Substitutions in a minibinder against an HTH iclR-type protein

The binder covered a mostly helical surface of an HTH iclR-type domain-containing protein from Alphaproteobacteria. Helices from both ends of the target sequence contributed aromatic and aliphatic side chains to this surface, interspersed with charged and polar ones. The starting design was a minibinder of 63 residues.

Target sequence: MFWRALEQLHHWERENLPGADTAVGNEVLVWLLKSKSRPRPLKDLYRSSRFSEPTIRNCLKEFATLGFASIVSNGHDMRSRFALATPKLEVTVAEYRQRFQQVAELARAEAATRPSTSLPPQNSDVPGG

Starting binder sequence: MKLSRKEIEEELRRYVREFEGKDPAAAAFAAAMLDQLKDAKPMSPHKLLRKLKRYLAFEKAND

Structure prediction before any mutation:
């Protein structure tokens, strides 16, 4: 059933994709992925974001603690910090994309089998949707 | 910032049209959200829209 699959995806997000339920978390996740393992200056994120620097910094600290982001300095100027996505983040995002596609394919398959008398054999419930 | 139900439905219909030939998964997800809004009490429509927008952003970043 499509909406049960949605609940499973939502549960997976809460366990595996920190910040996914917040606007700032989603913005930072996307920003990191655009780096593709190339370090990007944090000033670029602060400058382009509608969120405050402390809010972004707390989000990045959480991501770094969980292994999703790497925060590095240039060695000479601690004000010049950079962030990049880690392999763990890249794997997690690929998993999200795959799970999203599975949910969408279930929805497509259910829609394709519904036009007349759709009778799922194992359950008597009307198919979702 | 917070969209009404009608505004979410309009946006979902735009996603179906826009991605039908580009990203069938995104289009199918949007269409299923529209059906679910009619019949069931799903999780928040805003949460569902966020999942779709996140998927599309991740797809674009993967280019």
């Amino acid at each position: 059933m499509f909406w049960r699959a949605l609940e499973q995806l939502h549960h997976w997000e809460r366990e595996n994709l920190p910040g996914a339920d917040t606007a700032v978390g989603n913005e930072v996740l996307v920003w990191l992925l655009k780096s593709k393992s190339r370090p990007r200056p944090l000033k670029d994120l602060y400058r382009s974001s509608r969120f405050s620097e402390p809010t972004i910094r707390n989000c990045l600290k959480e991501f770094a603690t969980l292994g999703f982001a790497s925060i590095v300095s240039n060695g000479h100027d601690m004000r010049s910090r950079f962030a990049l996505a880690t392999p763990k983040l890249e794997v997690t995002v690929a998993e999200y994309r795959q799970r999203f596609q599975q949910v969408a394919e279930l929805a497509r398959a259910e829609a394709a089998t519904r036009p007349s008398t759709s009778l799922p054999p194992q359950n008597s419930d009307v198919p979702g949707g | 910032m917070k969209l009404s139900r009608k505004e979410i439905e309009e946006e979902l219909r735009r996603y179906v049209r826009e991605f039908e030939g580009k990203d069938p998964a995104a289009a199918a997800f949007a269409a299923a959200m529209l059906d679910q809004l009619k019949d069931a009490k799903p999780m928040s429509p805003h949460k569902l829209l966020r999942k779709l927008k996140r998927y599309l952003a991740f797809e674009k970043a993967n280019d």

All structures and binding effects described here came from computation, and none was an experimental observation.

At the start, the binder's second helix lay against target Phe2, Trp3, Leu6 and the stretch from Phe100 to Arg108. Its third helix ran past target His10 and Glu13 toward Val30, Leu33, Tyr96 and Arg97. Each variant was made from the current lead, initially the starting design, and compared with it. Substitutions always refer to the binder.

The Ala25Ser and Lys47Arg variant, modelled in complex with the target, was seemingly no different as a binder. Ser25, in the second helix, rested on target Gln101 as alanine had. Arg47, in the third, lay against target His10, which lysine had only grazed. Both changes were conservative, preserving small size at one site and positive charge at the other, and neither was kept.

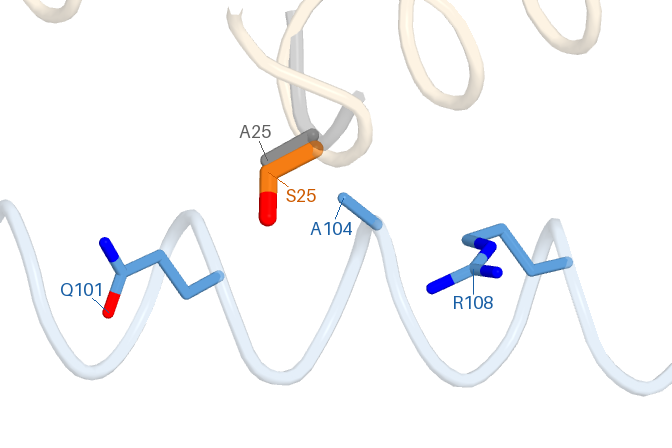
Ala25Ser near target Gln101, Ala104 and Arg108, with the old side chain gray, the new one orange and target residues blue, as in the other close-ups. These views use one predicted model apiece and draw its polar contacts as dashes; a bond that most other predictions lack is treated as absent in the text.

The Phe58Ile variant was predicted to bind less avidly than the current lead. From the third helix, Phe58 had reached target Val30, Leu33, Val93, Tyr96 and Arg97, whereas isoleucine lost both valines. A shorter, branched side chain probably filled this recess less well than a flat ring, even though it was hydrophobic. Phenylalanine stayed.

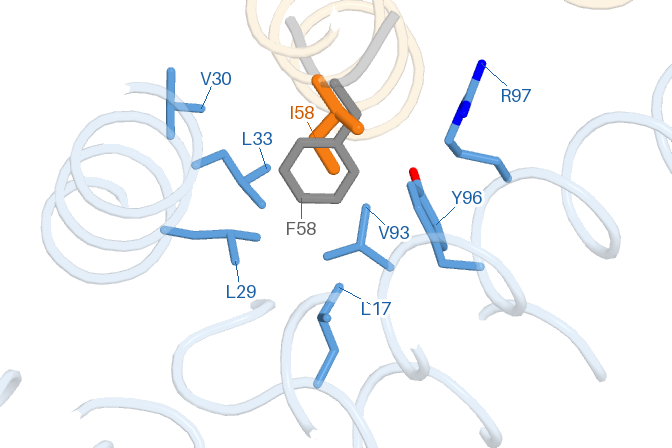
Phe58Ile among target Val30, Leu33, Val93, Tyr96 and Arg97.

When Phe29Tyr and Leu48Phe were introduced together, the model gave looser binding. Tyr29, in the second helix, retained target Phe2, Leu6, Phe100 and Val103 and added Ala104, while Phe48, in the third, met target Leu6 as leucine had. The contacts did not explain the decline. A hydroxyl in oily surroundings or crowding near Leu6 might have been responsible, but the pair was dropped without either being tested alone.

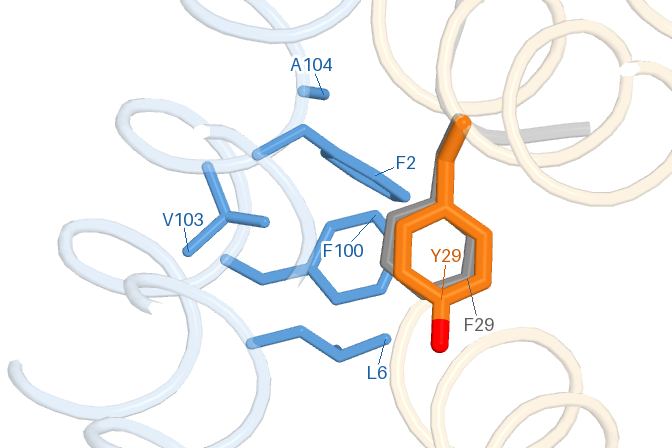
Phe29Tyr beside target Phe2, Leu6, Phe100, Val103 and Ala104.

Relative to the current lead, Ala28Asn with Asn62Leu made the predicted interaction stronger. In the second helix, Asn28 added target Ala104 to the Arg108 contact that alanine had made. Near the end of the third helix, Leu62 gave up a hydrogen bond to target Arg97 but still lay against it and reached Val93. Wider surface coverage may have outweighed the lost bond, although the credit could not be divided. Both substitutions entered the new lead.

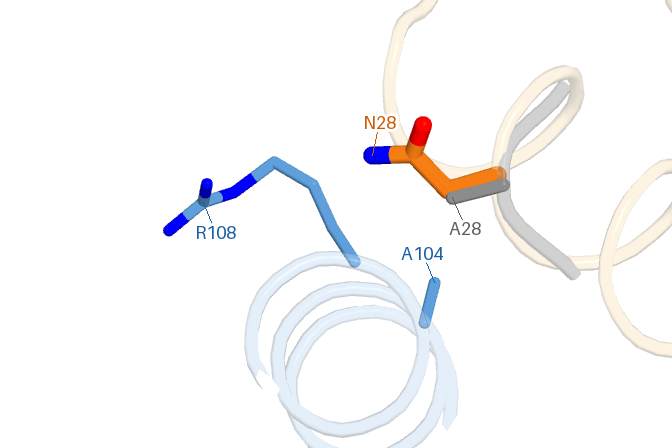
Ala28Asn next to target Ala104 and Arg108.

Carrying Met43Lys, the binder formed a modelled interaction that roughly matched that of the current lead. Met43, in the loop before the third helix, had lain on target Leu6 and His10, while lysine merely brushed Trp3. Elsewhere, binder Arg54 gained a salt bridge to target Asp21. Either the methionine contacts mattered little or their loss was offset. Methionine was retained.

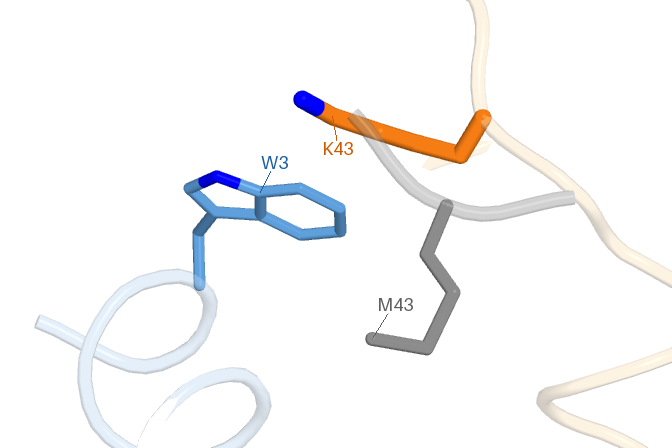
Met43Lys near target Trp3, with the old binder laid onto the new pose.

The Lys2Asn variant appeared in the model to be about as good a binder as the current lead. Neither residue, in the loop at the start of the binder, made lasting contact with the target, so removing this charge presumably left the interface undisturbed. It was not adopted.

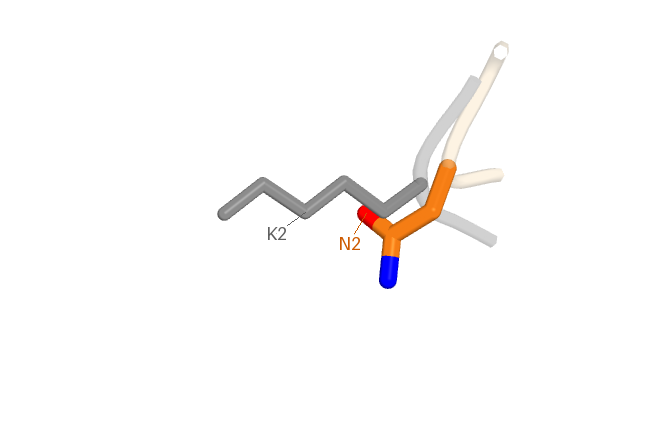
Lys2Asn, with no target residue near enough to draw.

The Arg54Glu variant was expected to bind less avidly than the current lead. Arg54, in the third helix, had formed a salt bridge with target Glu13, donated hydrogen bonds to Asn26 and the Ala20 backbone, and leaned on Tyr96. Glutamate lost all of these and placed a negative charge near Glu13. Repulsion probably compounded the loss of arginine's long reach and hydrogen bond donors, and arginine stayed.

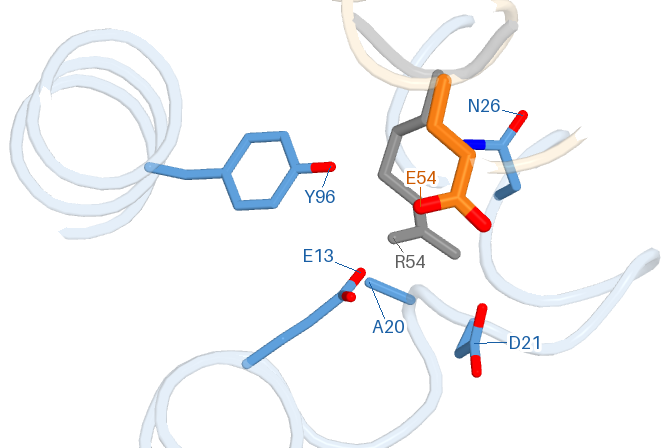
Arg54Glu amid target Glu13, Ala20, Asp21, Asn26 and Tyr96.

Introducing Leu52Asn gave much looser predicted binding. Leu52, in the third helix, had rested against target Phe100, but the variant could not be placed reliably on the target, so its contacts were unknown. Asparagine is polar and a poor helix former, and may have disrupted both the hydrophobic interface and the binder's own packing. It was discarded.

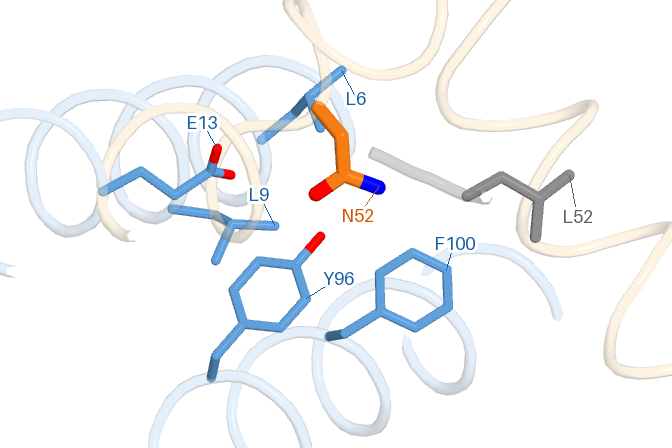
Leu52Asn near target Leu6, Tyr96 and Phe100, with the variant laid onto the earlier design's pose.

Relative to the current lead, Lys41Val strengthened the computed interaction. This loop position touched target Trp3 both before and after, so the contacts alone did not account for the gain. A compact, uncharged side chain may have suited the indole ring better than a flexible lysine, or may have stiffened the loop. Val41 was carried forward.

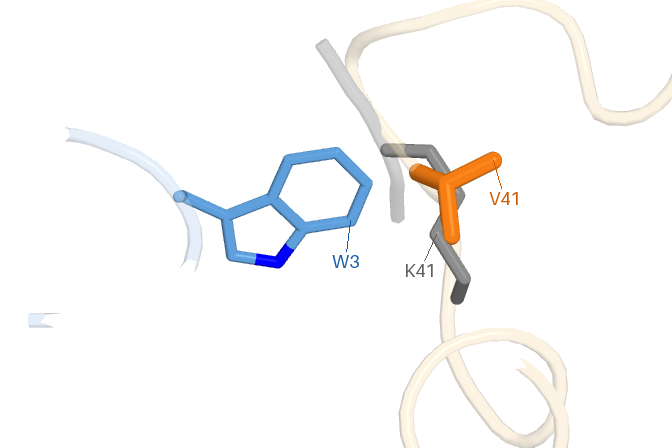
Lys41Val beside target Trp3.

Carrying Ala25Val and Ala26Gly, the binder formed a far weaker predicted interaction than the current lead. In the second helix, Val25 added target Phe100 to its Gln101 contact, while Gly26 lost alanine's faint touch on Phe100. Farther away, binder Gln36 and Val41 both came off target Trp3, suggesting a shift in the binder's seating. Valine and glycine both favor helices less than alanine does, so either could have contributed. Neither was kept.

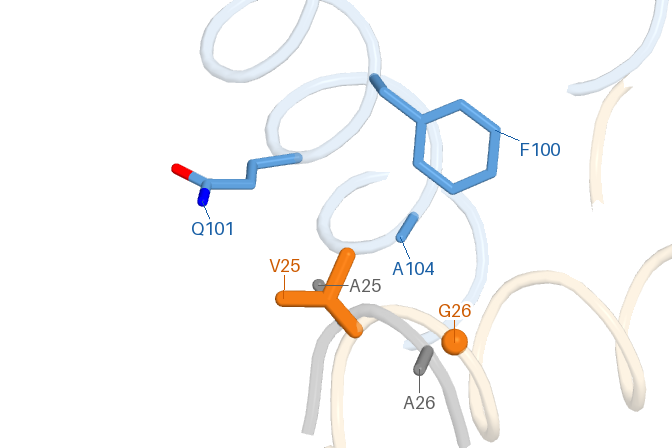
Ala25Val and Ala26Gly near target Phe100, Gln101 and Ala104.

The Gln36Gly variant, modelled with the target, seemed neither better nor worse as a binder. Late in the second helix, Gln36 had touched target Phe2 and hydrogen bonded to Trp3, whereas glycine hardly reached Trp3. Binder Met43 picked up target Glu7. The hydrogen bond was apparently dispensable, perhaps because water can readily replace such bonds at an interface edge. The lead was unchanged.

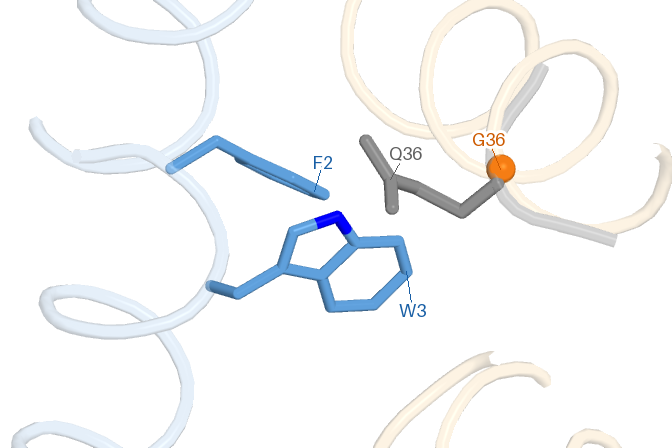
Gln36Gly beside target Phe2 and Trp3.

The Phe29Leu variant was predicted to bind far less avidly than the current lead. Phe29 had sat against target Leu6, Phe100 and Val103. Leucine kept Phe100 but exchanged the others for Phe2 and Ala104, and binder Lys51 lost its backbone hydrogen bond to target Tyr96. Together with the earlier tyrosine variant, this suggested a site fitted closely to a plain phenyl ring. Phe29 remained.

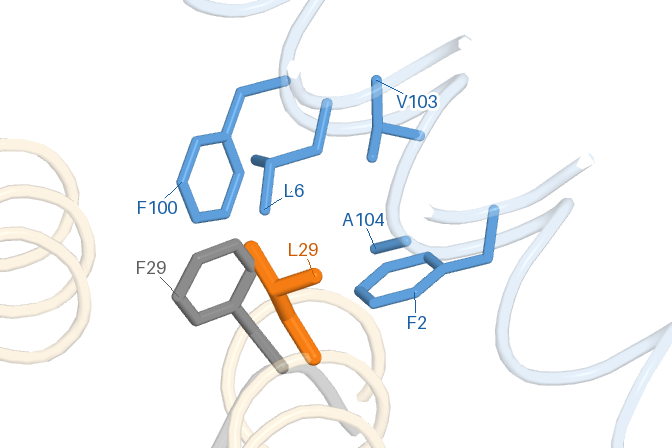
Phe29Leu among target Phe2, Leu6, Phe100, Val103 and Ala104.

With Arg50Phe introduced, predicted binding held about steady. In the current lead, this third-helix arginine only skimmed target Ala20 and Asp21, while phenylalanine settled against Asp21, Thr22 and Asn26. These polar partners probably offered an aromatic ring little reward, and neighboring binder Lys51 and Leu52 lost some packing. The substitution was left out.

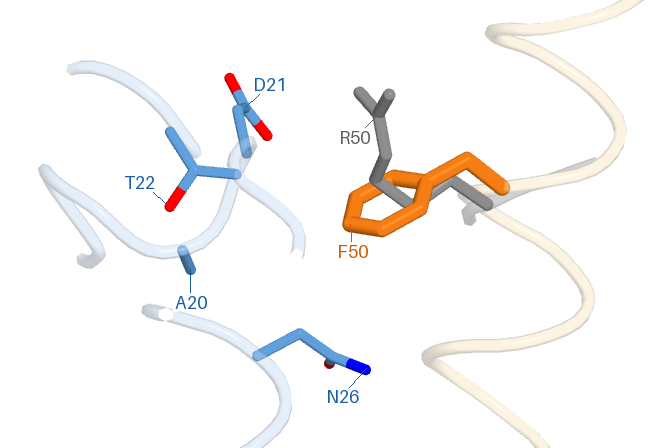
Arg50Phe near target Ala20, Asp21, Thr22 and Asn26.

Relative to the current lead, Ala26Gly alone made the modelled interaction much weaker. Glycine was therefore enough to produce a large loss without Val25. Alanine's marginal contact with target Phe100 disappeared, as did the contact of binder Leu52 with the same ring. Such small changes hardly explained the result, and the methyl group more plausibly supported the second helix and its packing. Alanine stayed.

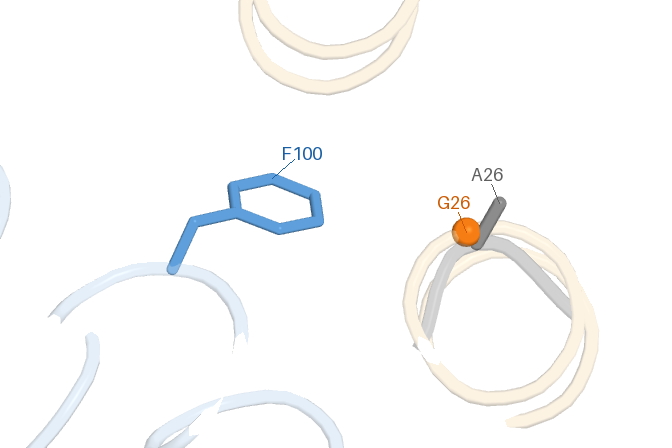
Ala26Gly near target Phe100.

Carrying Tyr55Phe, the binder formed a weaker computed interaction than the current lead. The third-helix ring still lay on target Arg97 and Phe100 and now touched Tyr96, but both its packing and its hydrogen bond with Gln101 were gone. Since only a hydroxyl had been removed, that bond probably helped anchor the ring. Tyrosine was retained.

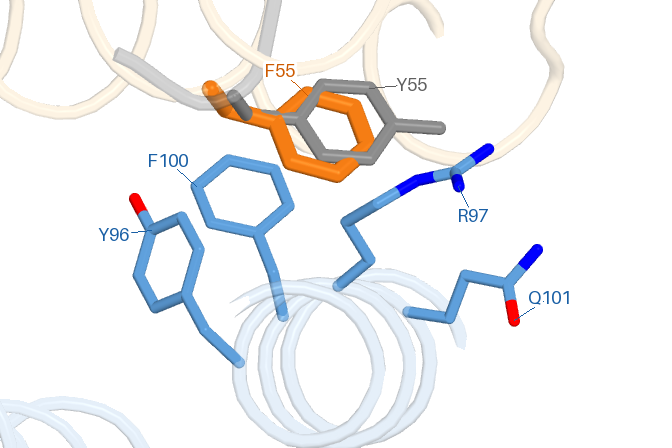
Tyr55Phe against target Tyr96, Arg97, Phe100 and Gln101.

The Leu52Phe and Arg54His variant was, in the modelled complex, seemingly a much weaker binder. Phe52 still met target Phe100. His54 touched target Asp21 and Asn26 but lacked arginine's salt bridge to Glu13 and its hydrogen bonds, and binder Val41 lost target Trp3. Losing arginine was a plausible cause, given the glutamate result, but extra bulk at position 52 could also have unseated the binder. Both were dropped.

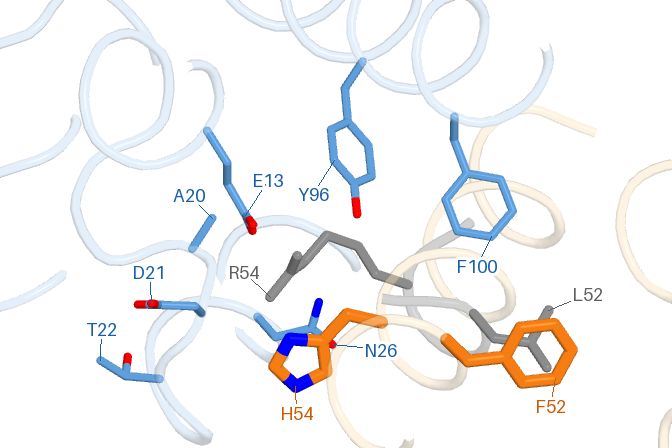
Arg54His and Leu52Phe with target Glu13, Ala20, Asp21, Asn26, Tyr96 and Phe100.

The Ala26Lys variant was expected to bind much less avidly than the current lead. Lysine made no persistent target contact in place of alanine's light touch on Phe100, and binder Ala25 and Asn28 lost target Gln101 and Ala104, respectively. Lysine forms helices well, so helix preference alone could not explain both this result and that of glycine. The position more likely required a small nonpolar group in a tight space, and alanine again stayed.

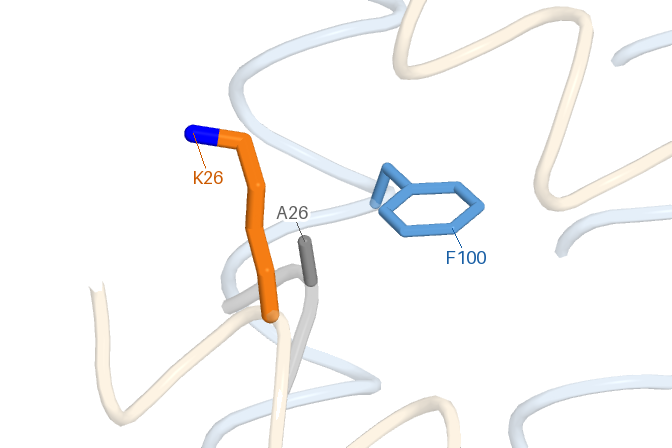
Ala26Lys near target Phe100.

Introducing Pro42Val loosened the predicted binding. Valine touched target Trp3 as proline had, but its loop neighbors suffered: binder Val41 lost Trp3 and Met43 lost target Leu6. Proline restricts the backbone and may have held this loop in a shape that presented both neighbors to the target. It was retained.

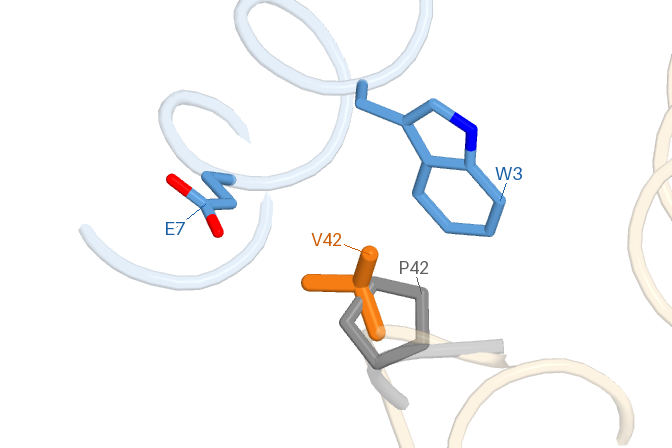
Pro42Val beside target Trp3 and Glu7.

Relative to the current lead, Phe58His made the predicted interaction stronger. Histidine kept target Leu33, Val93 and Tyr96 and traded Val30 and Arg97 for Leu17 and Leu29. The backbone hydrogen bond to target Tyr96 passed from binder Lys51 to Tyr55, and binder Leu62 reached target Leu33. Set beside the isoleucine result, this suggested that the recess preferred a flat ring, with the smaller one seating more comfortably. His58 was carried forward.

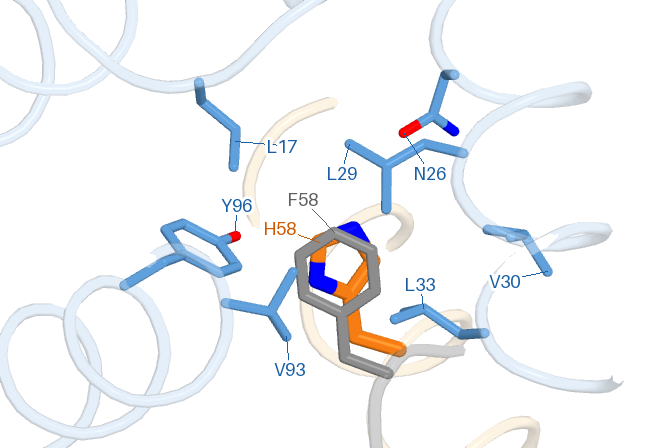
Phe58His among target Leu17, Leu29, Val30, Leu33, Val93 and Tyr96.

That variant was the best design overall. It combined Ala28Asn, Lys41Val, Phe58His and Asn62Leu, had a confidently modelled interface, and was predicted to bind far better than the starting design.

Final binder sequence: MKLSRKEIEEELRRYVREFEGKDPAAANFAAAMLDQLKDAVPMSPHKLLRKLKRYLAHEKALD

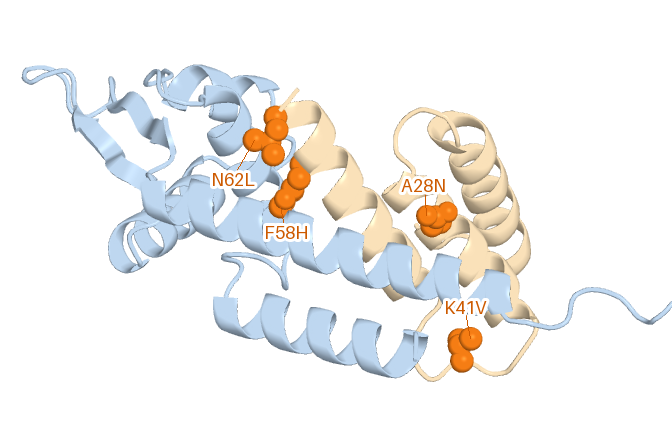
The whole final complex, with the target pale blue, the binder pale orange and the side chains that differ from the start as orange spheres.

Against this target, the predictions favored a hydrophobic center around its Phe2, Leu6 and Phe100, served by binder Phe29 and apparently supported by Ala26 and Leu52. They favored Arg54 facing target Glu13 and the Ala20 backbone, Tyr55 offering a hydroxyl to target Gln101, and a flat ring at position 58, preferably histidine, near target Leu33 and Tyr96. Target Trp3 was best served by binder Val41 and Pro42, and Asn28 and Leu62 helped as a pair. Binder positions 2, 36, 43 and 50 tolerated the substitutions tried, without benefit. The predictions argued against glycine or lysine at 26, aliphatic replacements for the rings at 29 and 58, asparagine at 52, a negative charge at 54, and removal of the loop proline or the Tyr55 hydroxyl.